# Minibinder variants against an ImmA/IrrE family metallo-endopeptidase

The target is an ImmA/IrrE family metallo-endopeptidase.

Target sequence: MYGVTVHFADLPGTLRGKYEATSNRIYLRRNLSNAQRISALAHELVHAQRNDHGPQSPEVEAHVNELAARLIITAQAFAEAETANGSDPLDLANALDVTPGIITSWQDHEVRCH

Starting binder, the first template: MSEEEAIKKLEEFLEENLIKFANEGKGAGITDKEADEIIEQFKKLKKKNPNNSARTVIKFILFVLEISEKRGKGELKVPKKLVDFLIEINEQ

Modelled complex:
Amino acid sequence: MYGVTVHFADLPGTLRGKYEATSNRIYLRRNLSNAQRISALAHELVHAQRNDHGPQSPEVEAHVNELAARLIITAQAFAEAETANGSDPLDLANALDVTPGIITSWQDHEVRCH
Amino acid sequence: MSEEEAIKKLEEFLEENLIKFANEGKGAGITDKEADEIIEQFKKLKKKNPNNSARTVIKFILFVLEISEKRGKGELKVPKKLVDFLIEINEQ
Repeated sequence: MYGVTVHFADLPGTLRGKYEATSNRIYLRRNLSNAQRISALAHELVHAQRNDHGPQSPEVEAHVNELAARLIITAQAFAEAETANGSDPLDLANALDVTPGIITSWQDHEVRCH
Repeated sequence: MSEEEAIKKLEEFLEENLIKFANEGKGAGITDKEADEIIEQFKKLKKKNPNNSARTVIKFILFVLEISEKRGKGELKVPKKLVDFLIEINEQ
């Protein structure tokens, strides 16, 4: 059946991760920070669960990142971090050990759901 | 139990078991049995600390993948049940 195979790889450009549905493989860029690795793997796992083939639109990528953010940050953990650190994405990213992009995706989801 | 303690406990459990299996020359992978143990440990941790998230398991996957990389393989098979668990556990 499926499960994913995860690799470290040399990816082109600035890509941190890539999901290939044909082989059901996730590739993560070598030498990422811990926050970058956590965020990238979460993002690619969402693609894997969705069975996304090939390049996706910017709208799909944004939606995937919102799902990834919700995968790795609970609402309670985010609220506690916000209480302790304020709402600045960089401060929250450091507190929650994810990228600022994950934080902004989490915050964008909250805005849309109000 | 804090997320840090949960990660440490998970790392200790899998270091004892997964490194042994990876050393036997088979494809580097989390077995179904190991996945069951990871899921059980995380469920216990989540009951004690609701802020535990799929992040703890993701950090563990990355830890094992790094070991595989150091051994020249650089890949890790993750069973379907563990992927499904990660997606399901954070539904509130």

All structures and outcomes here are computational predictions, not measurements.

## 1. E3L

E3L is expected to leave affinity about the same, and is not kept. Neither glutamate nor leucine at this position in the binder's helix 1 touches the target consistently.

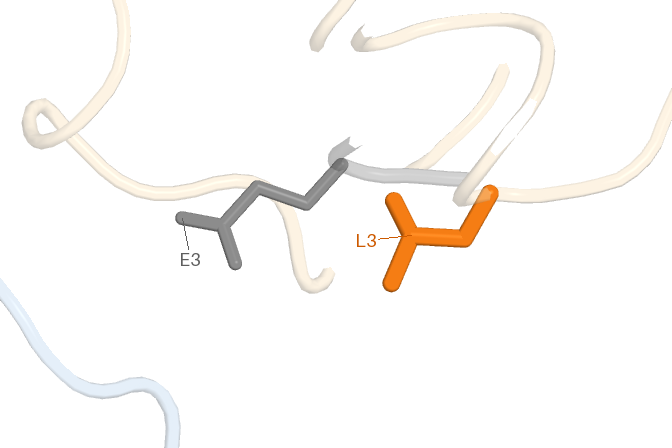
E3L, with the old binder overlaid on the new pose: old side chain gray, new orange, and no target residue (otherwise blue) near enough to draw. Throughout, dashed lines are the polar contacts of just the one model drawn; the discussion ignores those that don't recur across predictions.

## 2. A54L, E66D, E75H

Together, A54L, E66D and E75H are predicted to destabilize the complex, so the template stands. In binder helix 3, Leu54 still meets target Leu71, and Asp66 preserves the salt bridge to target Arg37. On the binder's strand, His75 stays against target Thr5 and His7 but loses the salt bridge to Arg25. No mutation can be singled out as the cause.

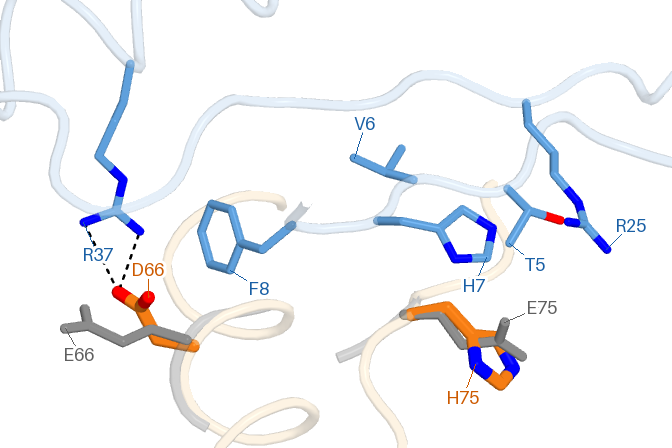
E75H and E66D with target Thr5, His7, Arg25 and Arg37.

## 3. L62V

L62V is expected to reduce affinity and is dropped. Leu62, in binder helix 3, lies against Arg37, Ile38 and Leu41 of a target helix. Valine no longer reaches Ile38, suggesting that this largely nonpolar surface needs leucine's extra length.

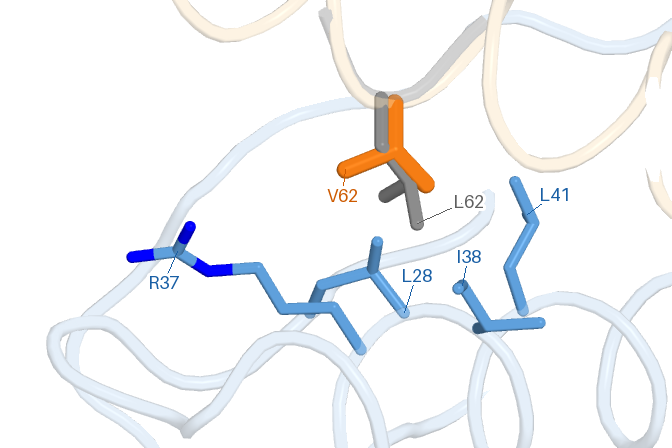
L62V with target Leu28, Arg37, Ile38 and Leu41.

## 4. K80A

K80A makes little predicted difference and is not retained. Lys80, in binder helix 4, rests on target Met1 and Tyr2, which alanine only grazes. This contact with the target's N-terminus appears dispensable.

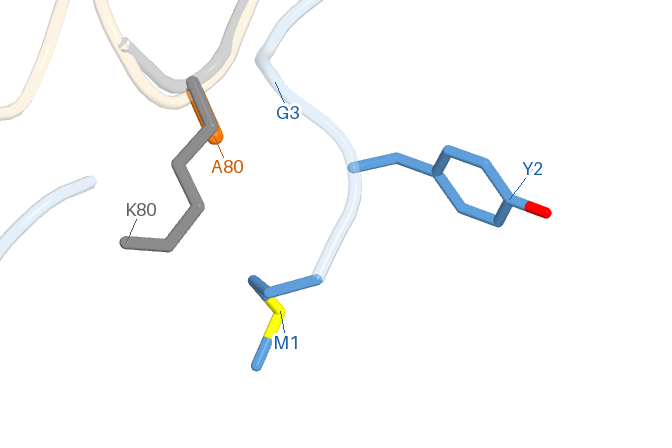
K80A beside target Met1, Tyr2 and Gly3.

## 5. S53L, L65M, G74S

The S53L, L65M, G74S mutant is expected to bind about as well as the template, which stays. Binder loop residue 53 loses its hydrogen bond to the target's Ile72 backbone. Binder Met65 keeps leucine's contacts with target Val6, His7 and Phe8 and adds Leu28, while position 74 remains peripheral. These changes may be minor or may cancel.

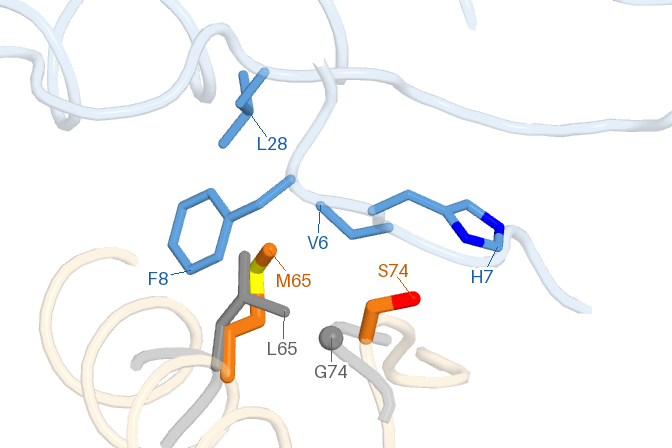
L65M and G74S with target Val6, His7, Phe8 and Leu28.

## 6. E69Y, N90K

Pairing E69Y with N90K leaves predicted affinity essentially unchanged, and neither is kept. Binder Tyr69 remains on target Phe8 and exchanges the Arg30 salt bridge for packing and a hydrogen bond. Binder Lys90 leans on target Leu71 but lacks asparagine's hydrogen bonds to the backbone of Arg70 and Leu71.

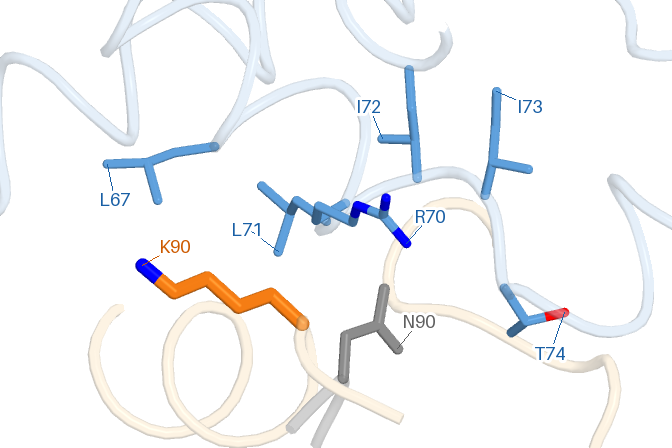
N90K near target Leu67, Arg70 and Leu71.

## 7. N51Q, I58W, E69M

N51Q, I58W and E69M together are predicted to destabilize the complex severely and are discarded. Ile58, in binder helix 3, sits among target Ile38, Leu41, Ala42, Leu45 and Leu71. Tryptophan also reaches Ile72, but binder neighbors Ala54, Arg55 and Lys59 lose packing, as though its bulk props the helix away.

The other mutations may contribute. Binder Gln51 touches target Thr74 in place of Gln76, Ala77 and Glu80, and Met69 cannot form the salt bridge to target Arg30.

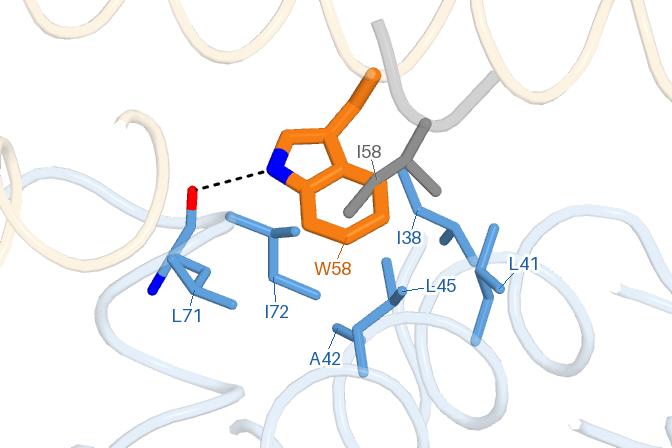
I58W among target Ile38, Leu41, Ala42, Leu45, Leu71 and Ile72.

## 8. N90A

N90A is predicted to stabilize the complex, and this mutant becomes the template. In binder helix 4, alanine packs against target Arg70 and Leu71, whose backbone asparagine had hydrogen-bonded. Binder Val83 gains contact with target Gln49, and binder Leu86 with target Leu71. A small, helix-favoring residue probably lets the helix settle more snugly.

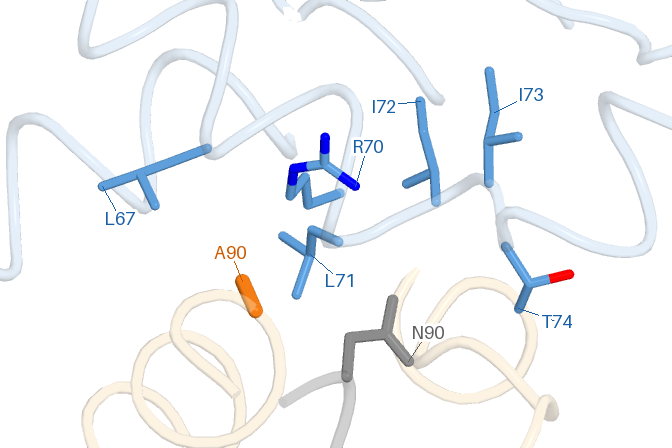
N90A near target Leu67, Arg70 and Leu71.

## 9. E75T, K80M, V83R

The mutant carrying E75T, K80M and V83R is expected to be a weaker binder and is set aside. Binder Thr75 hydrogen-bonds to target His7 but loses Thr5 and Arg25, while binder Met80 engages target Met1 and Tyr2. Binder Arg83 keeps target Gln49 and reaches Ala48, but gives up valine's contact with Leu45. Losing that nonpolar packing is one possible cost.

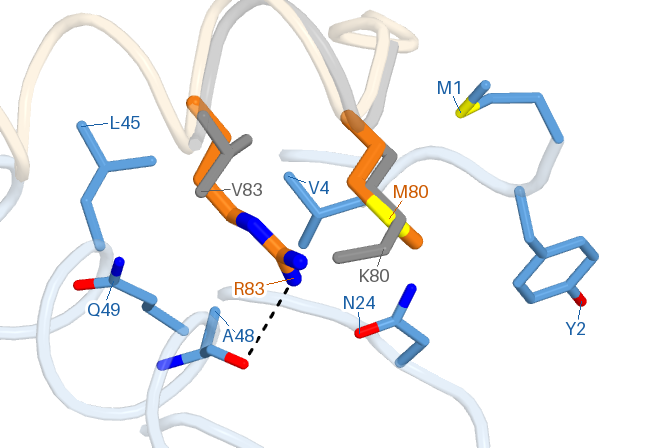
V83R and K80M with target Met1, Tyr2, Leu45, Ala48 and Gln49.

## 10. V78G

V78G is expected to reduce affinity sharply and is rejected. Binder Val78 pairs backbone to backbone with Val4 on a target strand. With glycine, that hydrogen bond disappears and the binder shifts. Glycine has the necessary backbone groups, so the likely problem is that it is too flexible to hold the strand in shape.

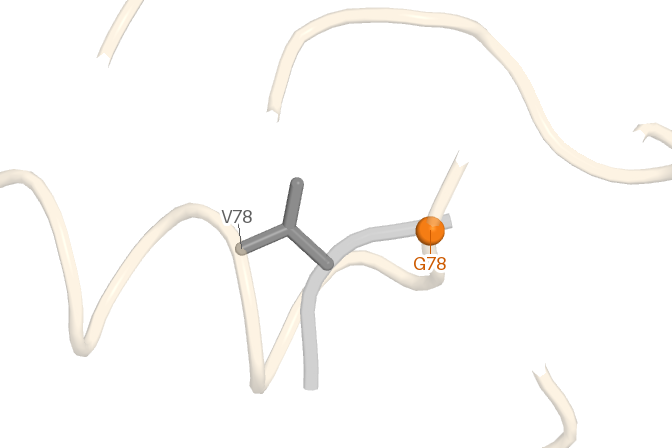
V78G, with the old binder overlaid on the new pose and no target residue in range.

## 11. I58Q, L86I

With I58Q and L86I, the mutant is expected to be a much weaker binder, and the template stands. Binder Ile58 had contacted target Ile38, Leu41 and Leu71, the last shared with binder Leu86. The mutant cannot be placed reliably, so its contacts are unknown. Polar glutamine in a hydrophobic patch seems the likelier cause, though it is not tested alone.

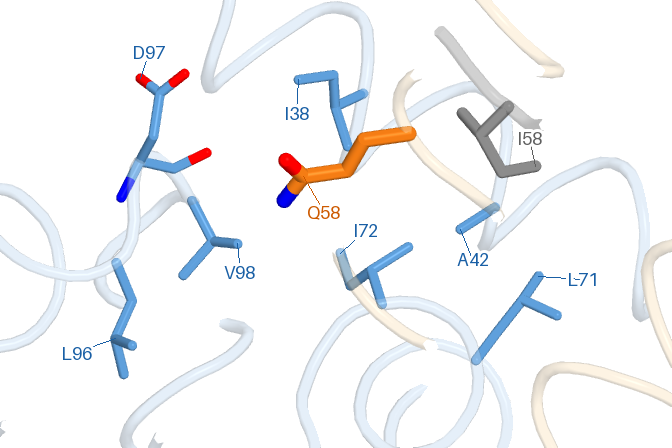
I58Q overlaid on the template's pose, near target Ile38, Ala42, Leu71 and Ile72.

## 12. I58F, E75S, A90Y

Combining I58F, E75S and A90Y is predicted to destabilize the complex, and none carries forward. Binder Phe58 adds target Ala42, Leu45 and Ile72 to its partners. However, binder Ser75 retains only target His7, and binder Tyr90 only target Leu71. The extra aromatic contact either does not help or is outweighed.

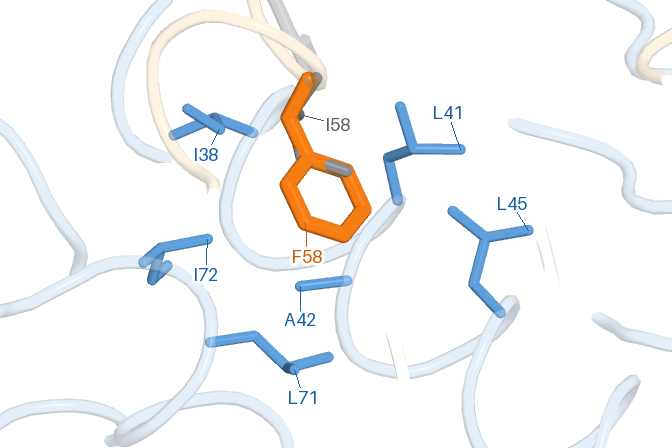
I58F among target Ile38, Leu41, Ala42, Leu45, Leu71 and Ile72.

## 13. L76V

L76V is predicted to be roughly neutral and is not adopted. This binder strand position keeps its backbone hydrogen bond to target Val6, consistent with valine suiting strands. The salt bridge from binder Glu75 to target Arg25 disappears without evident net cost.

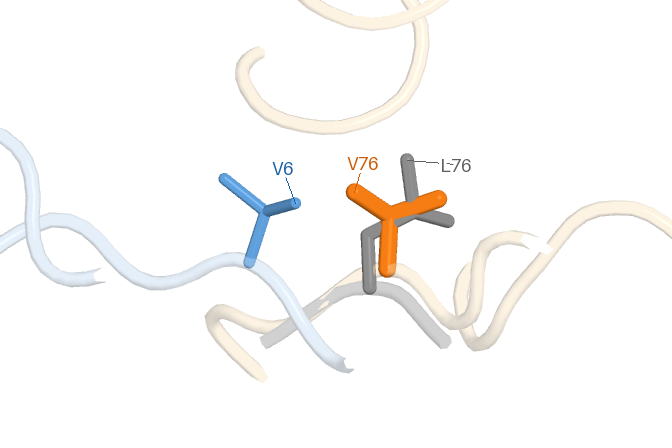
L76V beside target Val6.

## 14. E3L, F63R, V64R

E3L, F63R and V64R are jointly expected to enhance affinity, and all join N90A in the template. Binder Leu3 now touches target Gln76, and binder Ile87 gains target Leu71. Positions 63 and 64 in helix 3 make no persistent target contact before or after. Since E3L alone was neutral on the earlier template, the arginines may help indirectly, but the contacts do not show how.

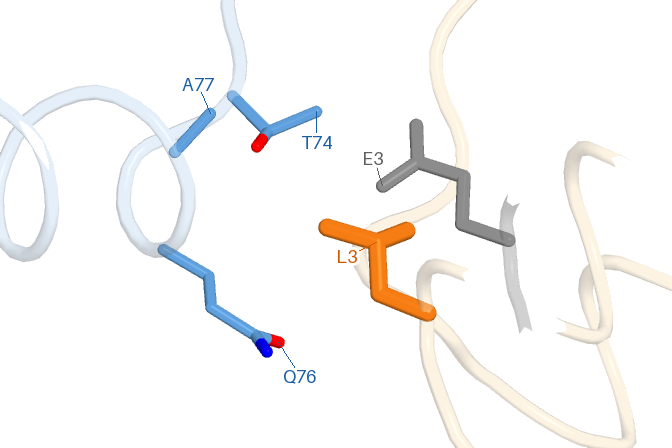
E3L near target Thr74, Gln76 and Ala77.

## 15. R55W, K77Y, I87D

The R55W, K77Y, I87D mutant is expected to be a weaker binder and is dropped. Binder Trp55 lies against target Ile38, Ile72 and Asp97, but lacks arginine's salt bridge to Asp97 and hydrogen bond to the Leu96 backbone. Binder Asp87 keeps target Gln49 while losing nonpolar Val46 and Leu71, and binder Tyr77 meets target Gly3. Lost charge pairing and lost hydrophobic packing are both plausible causes.

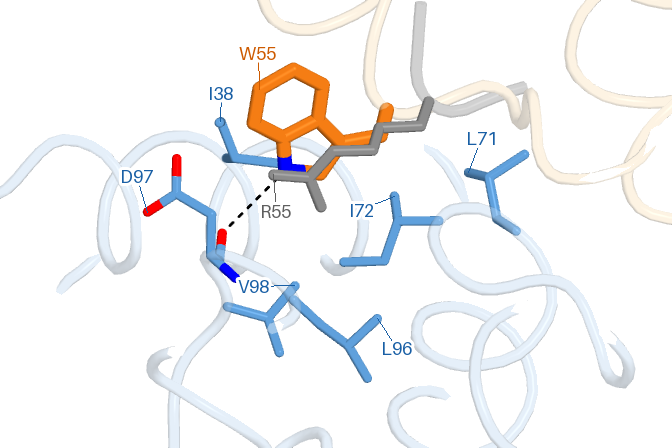
R55W with target Ile38, Ile72, Leu96 and Asp97.

## 16. A90Y

On its own, A90Y is predicted to destabilize the complex, so alanine stays. Tyrosine still contacts target Arg70 and Leu71, but the hydrogen bond from the binder's backbone to Arg70 is lost. The ring is probably too bulky for this close approach.

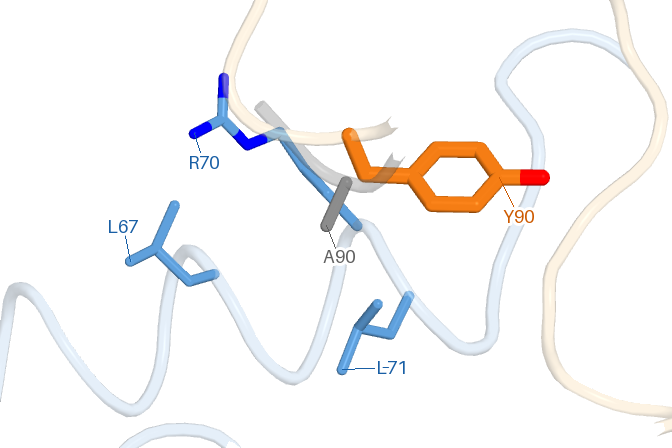
A90Y beside target Leu67, Arg70 and Leu71.

## 17. N52L, K81I

N52L with K81I is expected to enhance affinity, and both are kept. Binder loop residue Asn52 only brushes target Thr74, and leucine there has no lasting contact. Position 81 in helix 4 has none with either side chain. The contacts do not explain the gain.

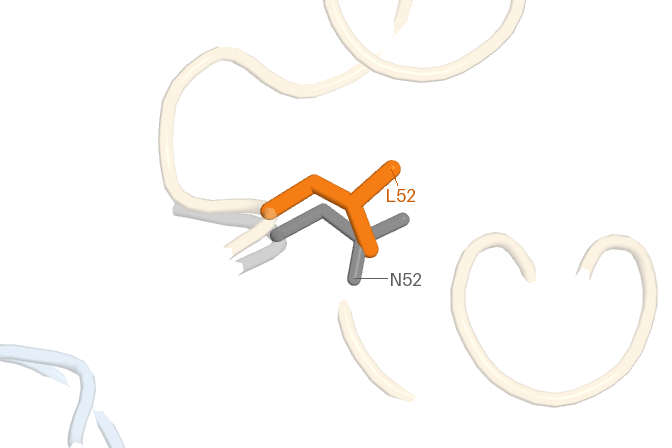
N52L, with no target residue close enough to draw.

## Final design

The best design carries E3L, N52L, F63R, V64R, K81I and N90A. It is expected to be a much stronger binder than the start, and its interface is predicted with confidence.

Final sequence: MSLEEAIKKLEEFLEENLIKFANEGKGAGITDKEADEIIEQFKKLKKKNPNLSARTVIKFILRRLEISEKRGKGELKVPKILVDFLIEIAEQ

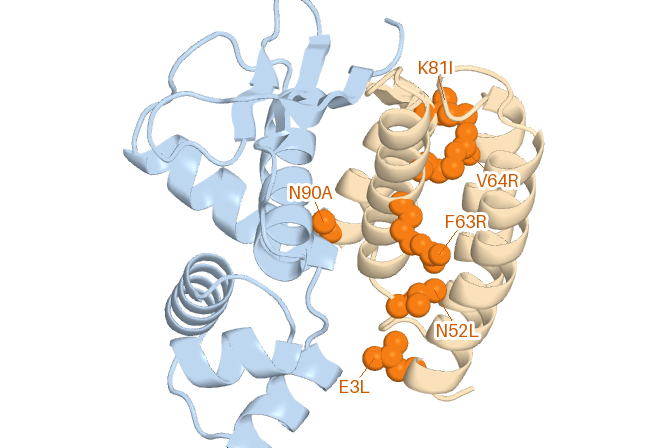
The final complex, with the target pale blue, the binder pale orange and mutated side chains as orange spheres.

## What this target wants from a binder

The predictions favor an aliphatic face on binder helix 3, with Ile58 in the patch formed by target Ile38, Leu41, Ala42, Leu45 and Leu71, and binder Leu62 long enough to reach target Ile38. Around it, binder Arg55, Glu66 and Glu69 pair with target Asp97, Arg37 and Arg30 respectively, although the last salt bridge appears replaceable.

They also favor strand-forming residues at binder positions 76 and 78, whose backbones pair with target Val6 and Val4. Helix 4 does best with small Ala90 against target Arg70 and Leu71 and, less certainly, nonpolar residues at 83 and 87.

The clearest things to avoid are glycine at 78, valine at 62 and tyrosine at 90. Combined mutants also argue against polar or aromatic residues at 58, tryptophan at 55, and charges at 83 or 87.